Biochemist: The target is a DUF1456 family protein from Salmonella enterica, and the binder is a nanobody.

Target sequence: MNLNSNLKLLASALDLTRRDIAEIVTLGGVAVSSSRADSWMRSPVATKEAMENSGAVHRLGRYREMNEFEFTAFCVGLKLWIDKQHPQE

Starting nanobody: QVQLQESGGGLVQSGGSLRLSCAASRNISRFNNMGWYRQAPGNQRELVASIFSVGYIYYVDSVKGRFTISRDIAENTVYLQMNSLNPEDTAVYYCKGFRVTSDRITDYWGKGTQVTVSS

This is the structural model for those sequences.
């Protein structure tokens, strides 16, 4: 199971921006930036191919795997974030 | 301002057990996340175990089945029960609280407690 793919699916379903994702994960208990959220949303294949074709190994905007701690914070934060968007009462 | 104070560290032989406590000066229910981190000499501080505001618990793989994080909200205390200790667990252990408010994000750290596991 790939946590980055699950994040992408949820972000697409809920129309979340990189900024929204960073806010959600932070609300859930792990401080992250929009740049870190972007790194989770990038294509690992396209990034690898670009590095291989150009020989550049230090390019900005690199793909980064999301770990279980970060994904858990996203899930916790998503519940809290949705509650703020749709308060009961 | 929240103050965190760890206790329960010490010297223990391999295979032994220790229980760490982290006493908070304010309600621990205010934290979005609380947890234990550790730092061995020459290494970066690393996450060990965490408990989220909703009660979900996370452990790093190296401690699963051996360590147990818990909290007592009435006593404003978070615990780390460490069983089956080995020398690789030797480190300074830190308690962390993480809080998000509408206007800021704050980390609260304890001063640390030394855990030394001899072979």
């Amino acid at each position: 199971m790939n946590l980055n793919s699950n994040l992408k699916l949820l972000a697409s379903a809920l129309d979340l921006t990189r900024r929204d994702i960073a806010e959600i994960v932070t609300l859930g208990g792990v401080a992250v930036s929009s740049s870190r959220a972007d790194s989770w949303m990038r294509s690992p294949v396209a990034t690898k191919e670009a590095m291989e074709n150009s020989g550049a190994v230090h390019r900005l905007g690199r793909y980064r795997e999301m770990n279980e701690f970060e994904f858990t914070a996203f899930c916790v934060g998503l519940k809290l974030w949705i509650d703020k968007q749709h308060p009961q009462e | 301002q929240v103050q965190l104070q760890e206790s329960g560290g010490g010297l223990v032989q391999s295979g032994g057990s220790l229980r760490l406590s982290c006493a908070a000066s304010r309600n621990i229910s205010r934290f979005n996340n609380m947890g234990w981190y550790r730092q061995a000499p020459g290494n970066q501080r690393e996450l060990v175990a965490s408990i989220f505001s909703v009660g979900y618990i996370y452990y790093v793989d190296s401690v699963k089945g051996r360590f147990t994080i818990s909290r007592d909200i009435a006593e404003n205390t978070v615990y780390l029960q460490m069983n089956s200790l080995n020398p690789e667990d030797t480190a300074v252990y830190y308690c962390k609280g993480f809080r998000v408010t509408s206007d800021r994000i704050t980390d609260y750290w304890g001063k640390g407690t030394q855990v030394t596991v001899s072979s």

Where do they meet?

Structural biologist: The site comprises target helix residues Thr26 to Gly28, the loop from Gly29 to Ala31, and a helical face bearing Glu68, Phe69, Thr72, Ala73, Val76 and Leu80. The nanobody's CDR1 and CDR3 loops cover the stretch around target Gly29, while CDR2 lies against the helical face. Numbering runs sequentially along each chain, without an antibody scheme. Every structure and outcome here is computed; none is measured.

Biochemist: Each step modifies the template, meaning the best design so far. Binder Phe52, in CDR2, touches target Gly28, Phe69, Thr72, Ala73 and Val76. Would ordering tyrosine in place of Phe52 give me a better binder?

Structural biologist: Yes, a far better one is predicted, and it becomes the template. Tyr52 keeps those contacts except Gly28 and hydrogen-bonds to the backbone of target Phe69. Binder Asn33 also gains a hydrogen bond to the target's Gly29 backbone, and binder Phe98 reaches target Val30. The hydroxyl probably anchors a ring that already fits.

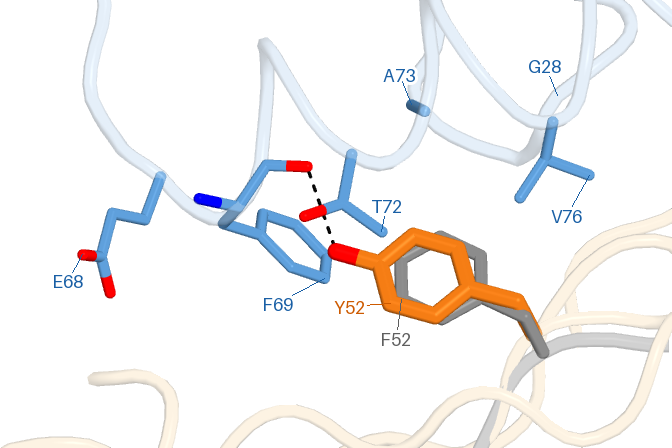
Tyrosine (orange) in place of binder Phe52 (gray), with target residues including Phe69, Thr72 and Val76 in blue. The close-ups each come from a single predicted structure, whose polar contacts are dashed; some don't hold up in repeat predictions, and the text doesn't count them.

Biochemist: Binder Asn33, in CDR1, rests against target Gly29 and bonds to its backbone. Should I expect histidine in place of Asn33 to leave binding intact, or change it?

Structural biologist: Expect a large change for the worse. No reliable binding arrangement emerges, so contacts cannot explain it. The ring may be awkward to accommodate in this template.

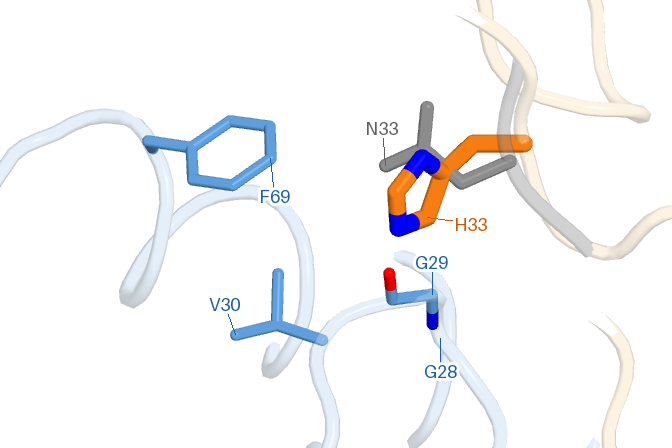
Histidine in place of binder Asn33, overlaid on the template's pose near target Gly29 and Phe69.

Biochemist: Binder Ile57, in CDR2, makes no consistent contact with the target. What's the binding outcome of proline in place of Ile57?

Structural biologist: A predicted improvement, so Pro57 joins Tyr52 in the template. It makes no consistent contact either. Proline restricts the backbone and might steady neighboring binding residues, but that is an inference.

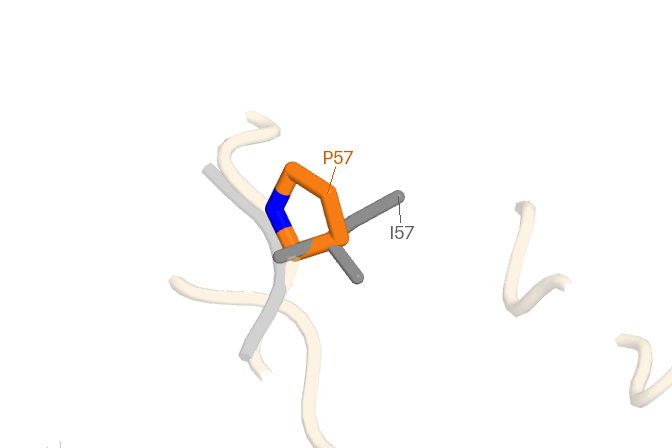
Proline in place of binder Ile57, with no target residue close enough to draw.

Biochemist: In this template, binder Asn33 still touches and bonds to target Gly29. Does histidine in place of Asn33 help or hurt here?

Structural biologist: Neither, by prediction, and the template keeps asparagine. His33 preserves the Gly29 interactions and reaches target Phe69, while binder Ser50 loses Phe69 and binder Phe98 loses target Val30. The same substitution fares very differently with Pro57 present, suggesting that its cost depends on the surrounding loops.

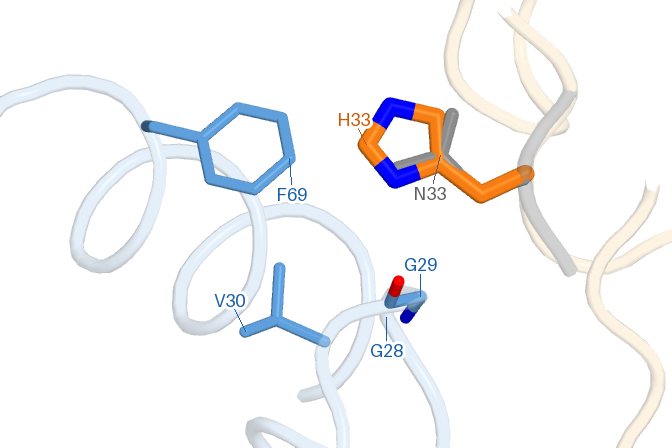
Histidine in place of binder Asn33, beside target Gly29, Val30 and Phe69.

Biochemist: Binder Phe98, in CDR3, lies across target Thr26, Gly29, Val30 and Ala31. What does isoleucine in place of Phe98 do to binding?

Structural biologist: It greatly weakens predicted binding. Ile98 only grazes target Gly29, binder Asn33 loses its hydrogen bond, and binder Ser50 leaves target Phe69. A branched side chain apparently cannot cover this loop as a flat ring does.

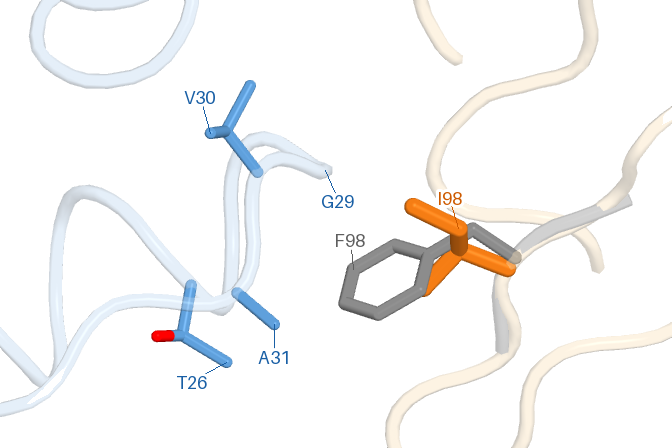
Isoleucine in place of binder Phe98, with target Thr26, Gly29, Val30 and Ala31.

Biochemist: Binder Ser53, in CDR2, just brushes target Val76 and Leu80. Does aspartate in place of Ser53 reduce the binder's hold?

Structural biologist: Yes, the predicted hold is sharply reduced, and the binder's placement becomes uncertain. A likely cost is putting a charge beside hydrophobic side chains, which cannot replace the water around it.

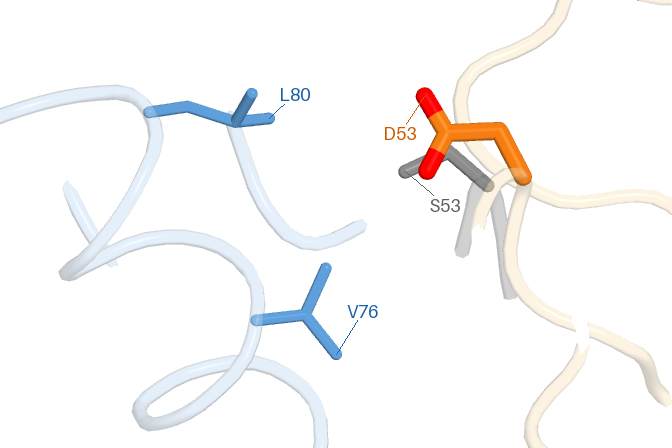
Aspartate in place of binder Ser53, overlaid on the template's pose near target Val76 and Leu80.

Biochemist: Binder Tyr58, in CDR2, leans on target Glu68 and Phe69. Would valine in place of Tyr58 give me a better binder?

Structural biologist: No, a much worse one is predicted, with no dependable docking geometry. Valine is probably too short to span the surface that the ring covers.

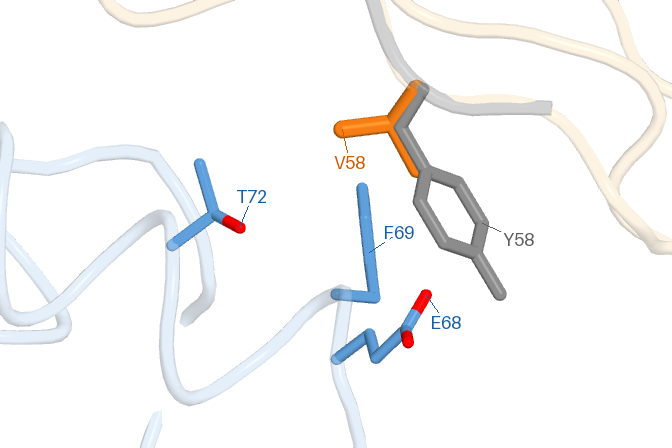
Valine in place of binder Tyr58, overlaid on the template's pose near target Glu68, Phe69 and Thr72.

Biochemist: Back to binder Phe98, over target Thr26 and the Gly29 to Ala31 loop. Should histidine in place of Phe98 preserve binding, or change it?

Structural biologist: Change it, much for the worse in the prediction, leaving no trustworthy contacts to read. Aromatic character alone seems insufficient, perhaps because histidine is smaller and more polar.

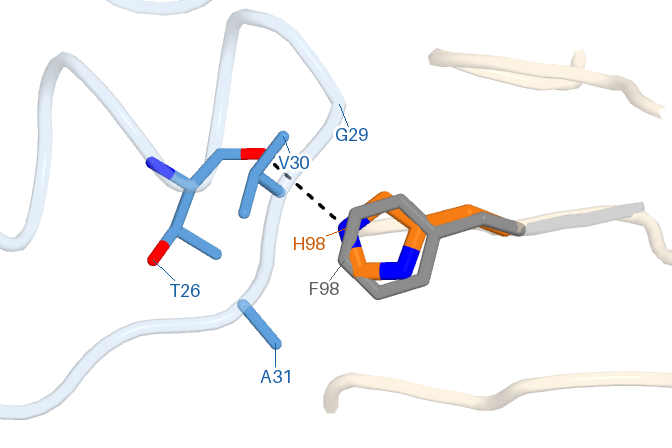
Histidine in place of binder Phe98, with target Thr26, Gly29, Val30 and Ala31.

Biochemist: Binder Tyr58 has the target's acidic Glu68 as a partner, alongside Phe69. What's the outcome of arginine in place of Tyr58?

Structural biologist: A large reduction in predicted binding. The complex is too uncertain to show a salt bridge. Any attraction to target Glu68 apparently fails to repay the loss of ring packing.

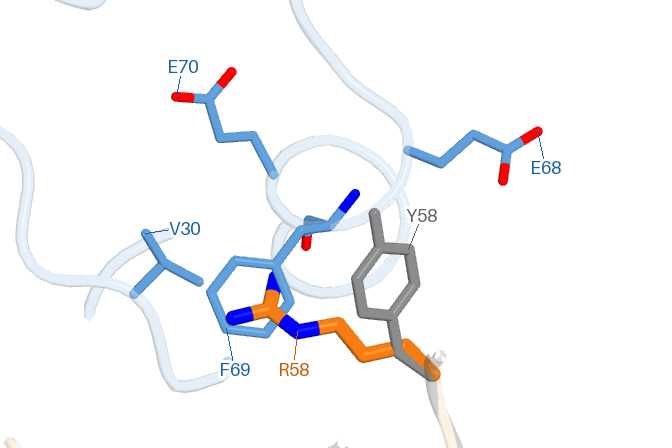
Arginine in place of binder Tyr58, overlaid on the template's pose near target Glu68, Phe69 and Glu70.

Biochemist: Binder Asn33 sits against target Gly29, bonded to its backbone. Does glutamine in place of Asn33 help or hurt?

Structural biologist: It hurts predicted binding. Gln33 retains both the contact and the bond, so these don't explain the decline. Its longer, more flexible side chain may cost more to hold still.

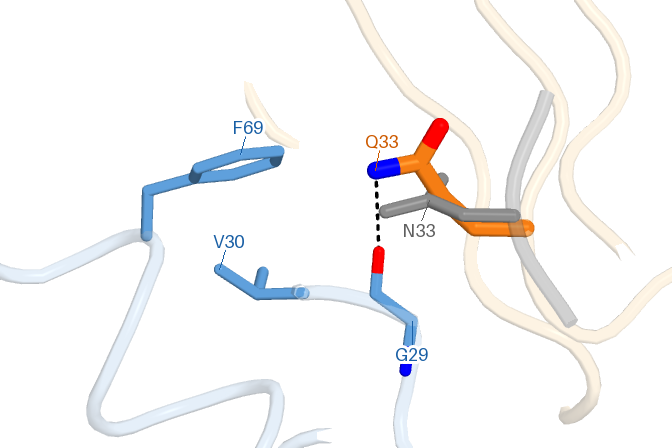
Glutamine in place of binder Asn33, beside target Gly29, Val30 and Phe69.

Biochemist: Binder Tyr52 bonds to the target's Phe69 backbone and nestles among Phe69, Thr72, Ala73 and Val76. What does phenylalanine in place of Tyr52 do?

Structural biologist: It weakens computed binding greatly. The ring keeps those neighbors and regains target Gly28, but the hydrogen bond disappears, the binder shifts, and its Phe98 loses target Val30. This reversal supports the hydroxyl's role as an anchor, even with Pro57 present.

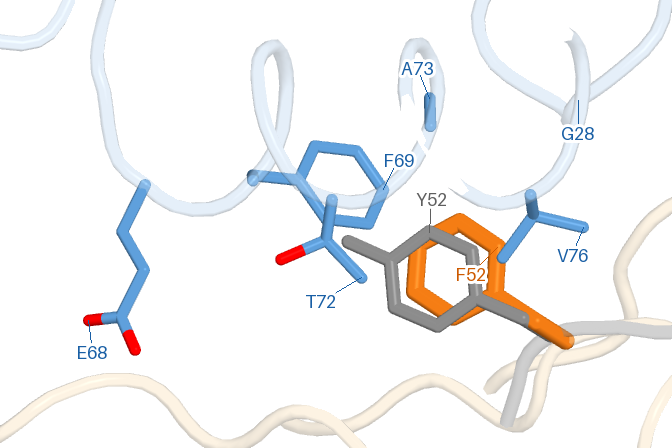
Phenylalanine in place of binder Tyr52, with target Gly28, Phe69, Thr72 and Val76.

Biochemist: Given binder Phe98's contacts with target Thr26, Gly29, Val30 and Ala31, does tyrosine in place of Phe98 loosen the hold?

Structural biologist: No, the modelled hold is about the same, and phenylalanine stays. Tyr98 still covers target Gly29 to Ala31 and hydrogen-bonds to the backbones of target Thr26 and Ala31. The six-membered ring seems to be what counts; the new bonds may merely repay the cost of removing water from the hydroxyl.

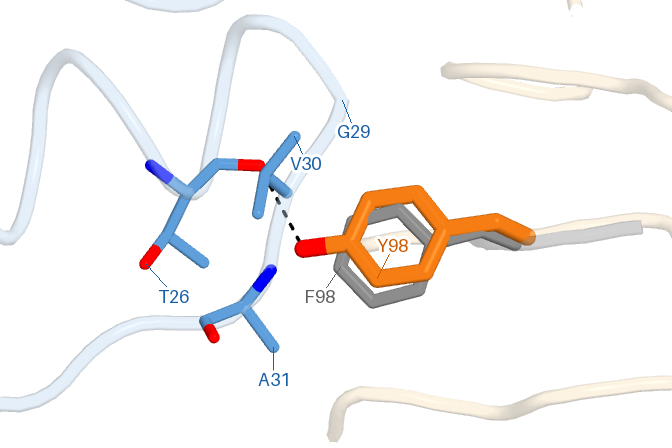
Tyrosine in place of binder Phe98, with target Thr26, Gly29, Val30 and Ala31.

Biochemist: With binder Tyr58 against target Glu68 and Phe69, would ordering phenylalanine in place of Tyr58 get me a better binder?

Structural biologist: No, an equivalent one is predicted, so the template is unchanged. Phe58 keeps both contacts. Together with valine and arginine, this suggests that the ring matters here and the hydroxyl is dispensable.

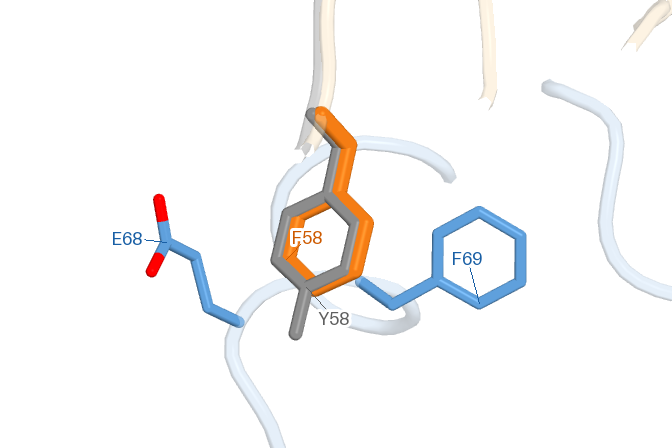
Phenylalanine in place of binder Tyr58, beside target Glu68 and Phe69.

Biochemist: Binder Ser50, in CDR2, touches target Phe69. Should I expect methionine in place of Ser50 to leave binding intact, or change it?

Structural biologist: Expect it to become far worse. Met50 still touches Phe69, but binder Tyr58 loses target Glu68 and binder Phe98 loses target Val30. The added bulk probably disturbs how the surrounding rings sit.

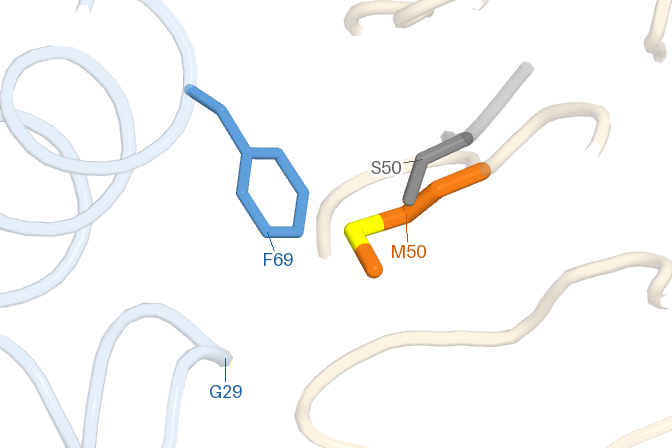
Methionine in place of binder Ser50, beside target Gly29 and Phe69.

Biochemist: Binder Tyr52 contacts target Phe69, Thr72, Ala73 and Val76, with its backbone bond to Phe69. What's the binding outcome of leucine in place of Tyr52?

Structural biologist: A steep predicted reduction, without a well-defined complex. Leucine is hydrophobic, but lacks both the flat ring and the hydroxyl that seem to suit this helix.

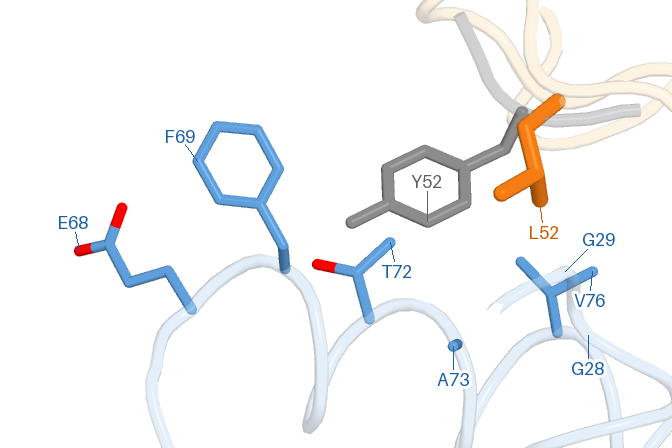
Leucine in place of binder Tyr52, with target Phe69, Thr72, Ala73 and Val76.

Biochemist: At binder Asn33, which touches and bonds to target Gly29, does tyrosine in place of the asparagine help or hurt?

Structural biologist: It hurts badly in the prediction, and the binder's position is unresolved. Tyrosine may simply be too large so close to the target's backbone.

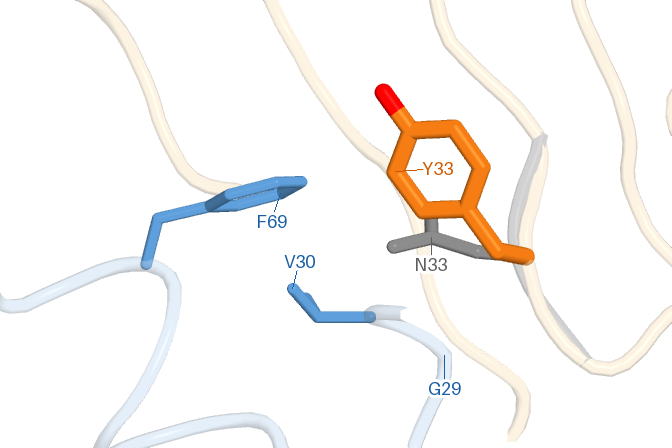
Tyrosine in place of binder Asn33, overlaid on the template's pose near target Gly29, Val30 and Phe69.

Biochemist: This step combines histidine in place of Asn33, valine in place of Tyr56 and threonine in place of Ile105. Binder Asn33 touches and bonds to target Gly29; Tyr56, in CDR2, has no consistent contact in this template; and Ile105, in CDR3, rests on target Thr26. What do they do together?

Structural biologist: They strengthen predicted binding, and all three enter the template. His33 keeps the Gly29 interactions and adds target Phe69, while Val56 and Thr105 only skim target Thr72 and Thr26, respectively. Binder Val100 gains target Leu27, binder Ser50 loses target Phe69, and binder Phe98 loses target Thr26 and Val30. These exchanges offer no clear explanation. Histidine alone is roughly neutral on the same template and the other substitutions are untested separately, so none can take the credit.

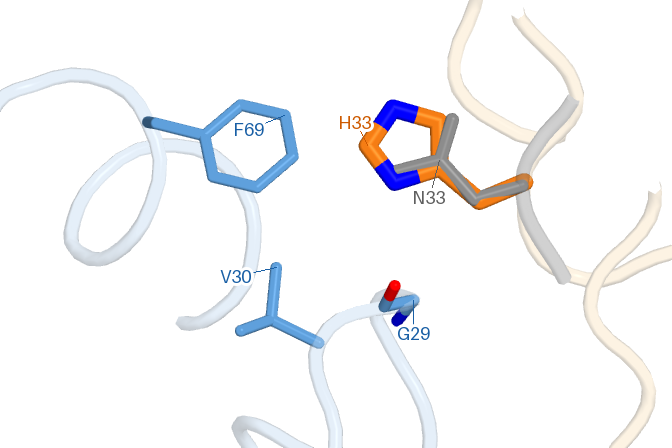
Histidine in place of binder Asn33, with target Gly29, Val30 and Phe69.

Biochemist: Which design comes out best overall?

Structural biologist: That one, carrying His33, Tyr52, Val56, Pro57 and Thr105. It is predicted to bind far better than the starting nanobody, and its interface is modelled with confidence.

Final sequence: QVQLQESGGGLVQSGGSLRLSCAASRNISRFNHMGWYRQAPGNQRELVASIYSVGVPYYVDSVKGRFTISRDIAENTVYLQMNSLNPEDTAVYYCKGFRVTSDRTTDYWGKGTQVTVSS

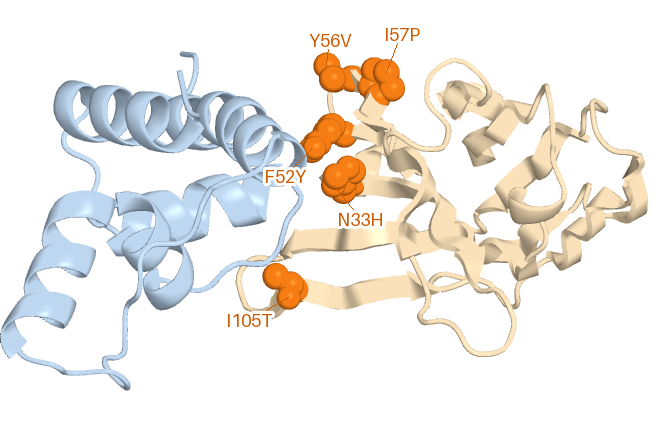
The final complex, with the target pale blue, the binder pale orange and side chains that differ from the start as orange spheres.

Biochemist: So what does this target want from a binder?

Structural biologist: The predictions favor rings laid against its surface, supported by hydrogen bonds to its backbone. Binder position 52 wants tyrosine, whose hydroxyl reaches the backbone of target Phe69. Binder positions 58 and 98 accept phenylalanine or tyrosine, the former position covering target Glu68 and Phe69, the latter the loop around target Gly29. Binder position 33 bonds to that glycine and suits asparagine, or histidine once the favorable Pro57 is present.

Around these, binder Asn32 bonds to the backbone of target Leu27, while binder Leu47, Val54 and Val100 supply hydrophobic contacts, though no step tests alternatives there.

The predictions disfavor losing the hydroxyl at binder position 52, trading the rings at 52, 58 or 98 for aliphatic side chains, and using arginine at 58 or histidine at 98. They also argue against glutamine or tyrosine at 33, methionine's bulk at 50, and aspartate's charge at 53, beside the target's hydrophobic Val76 and Leu80.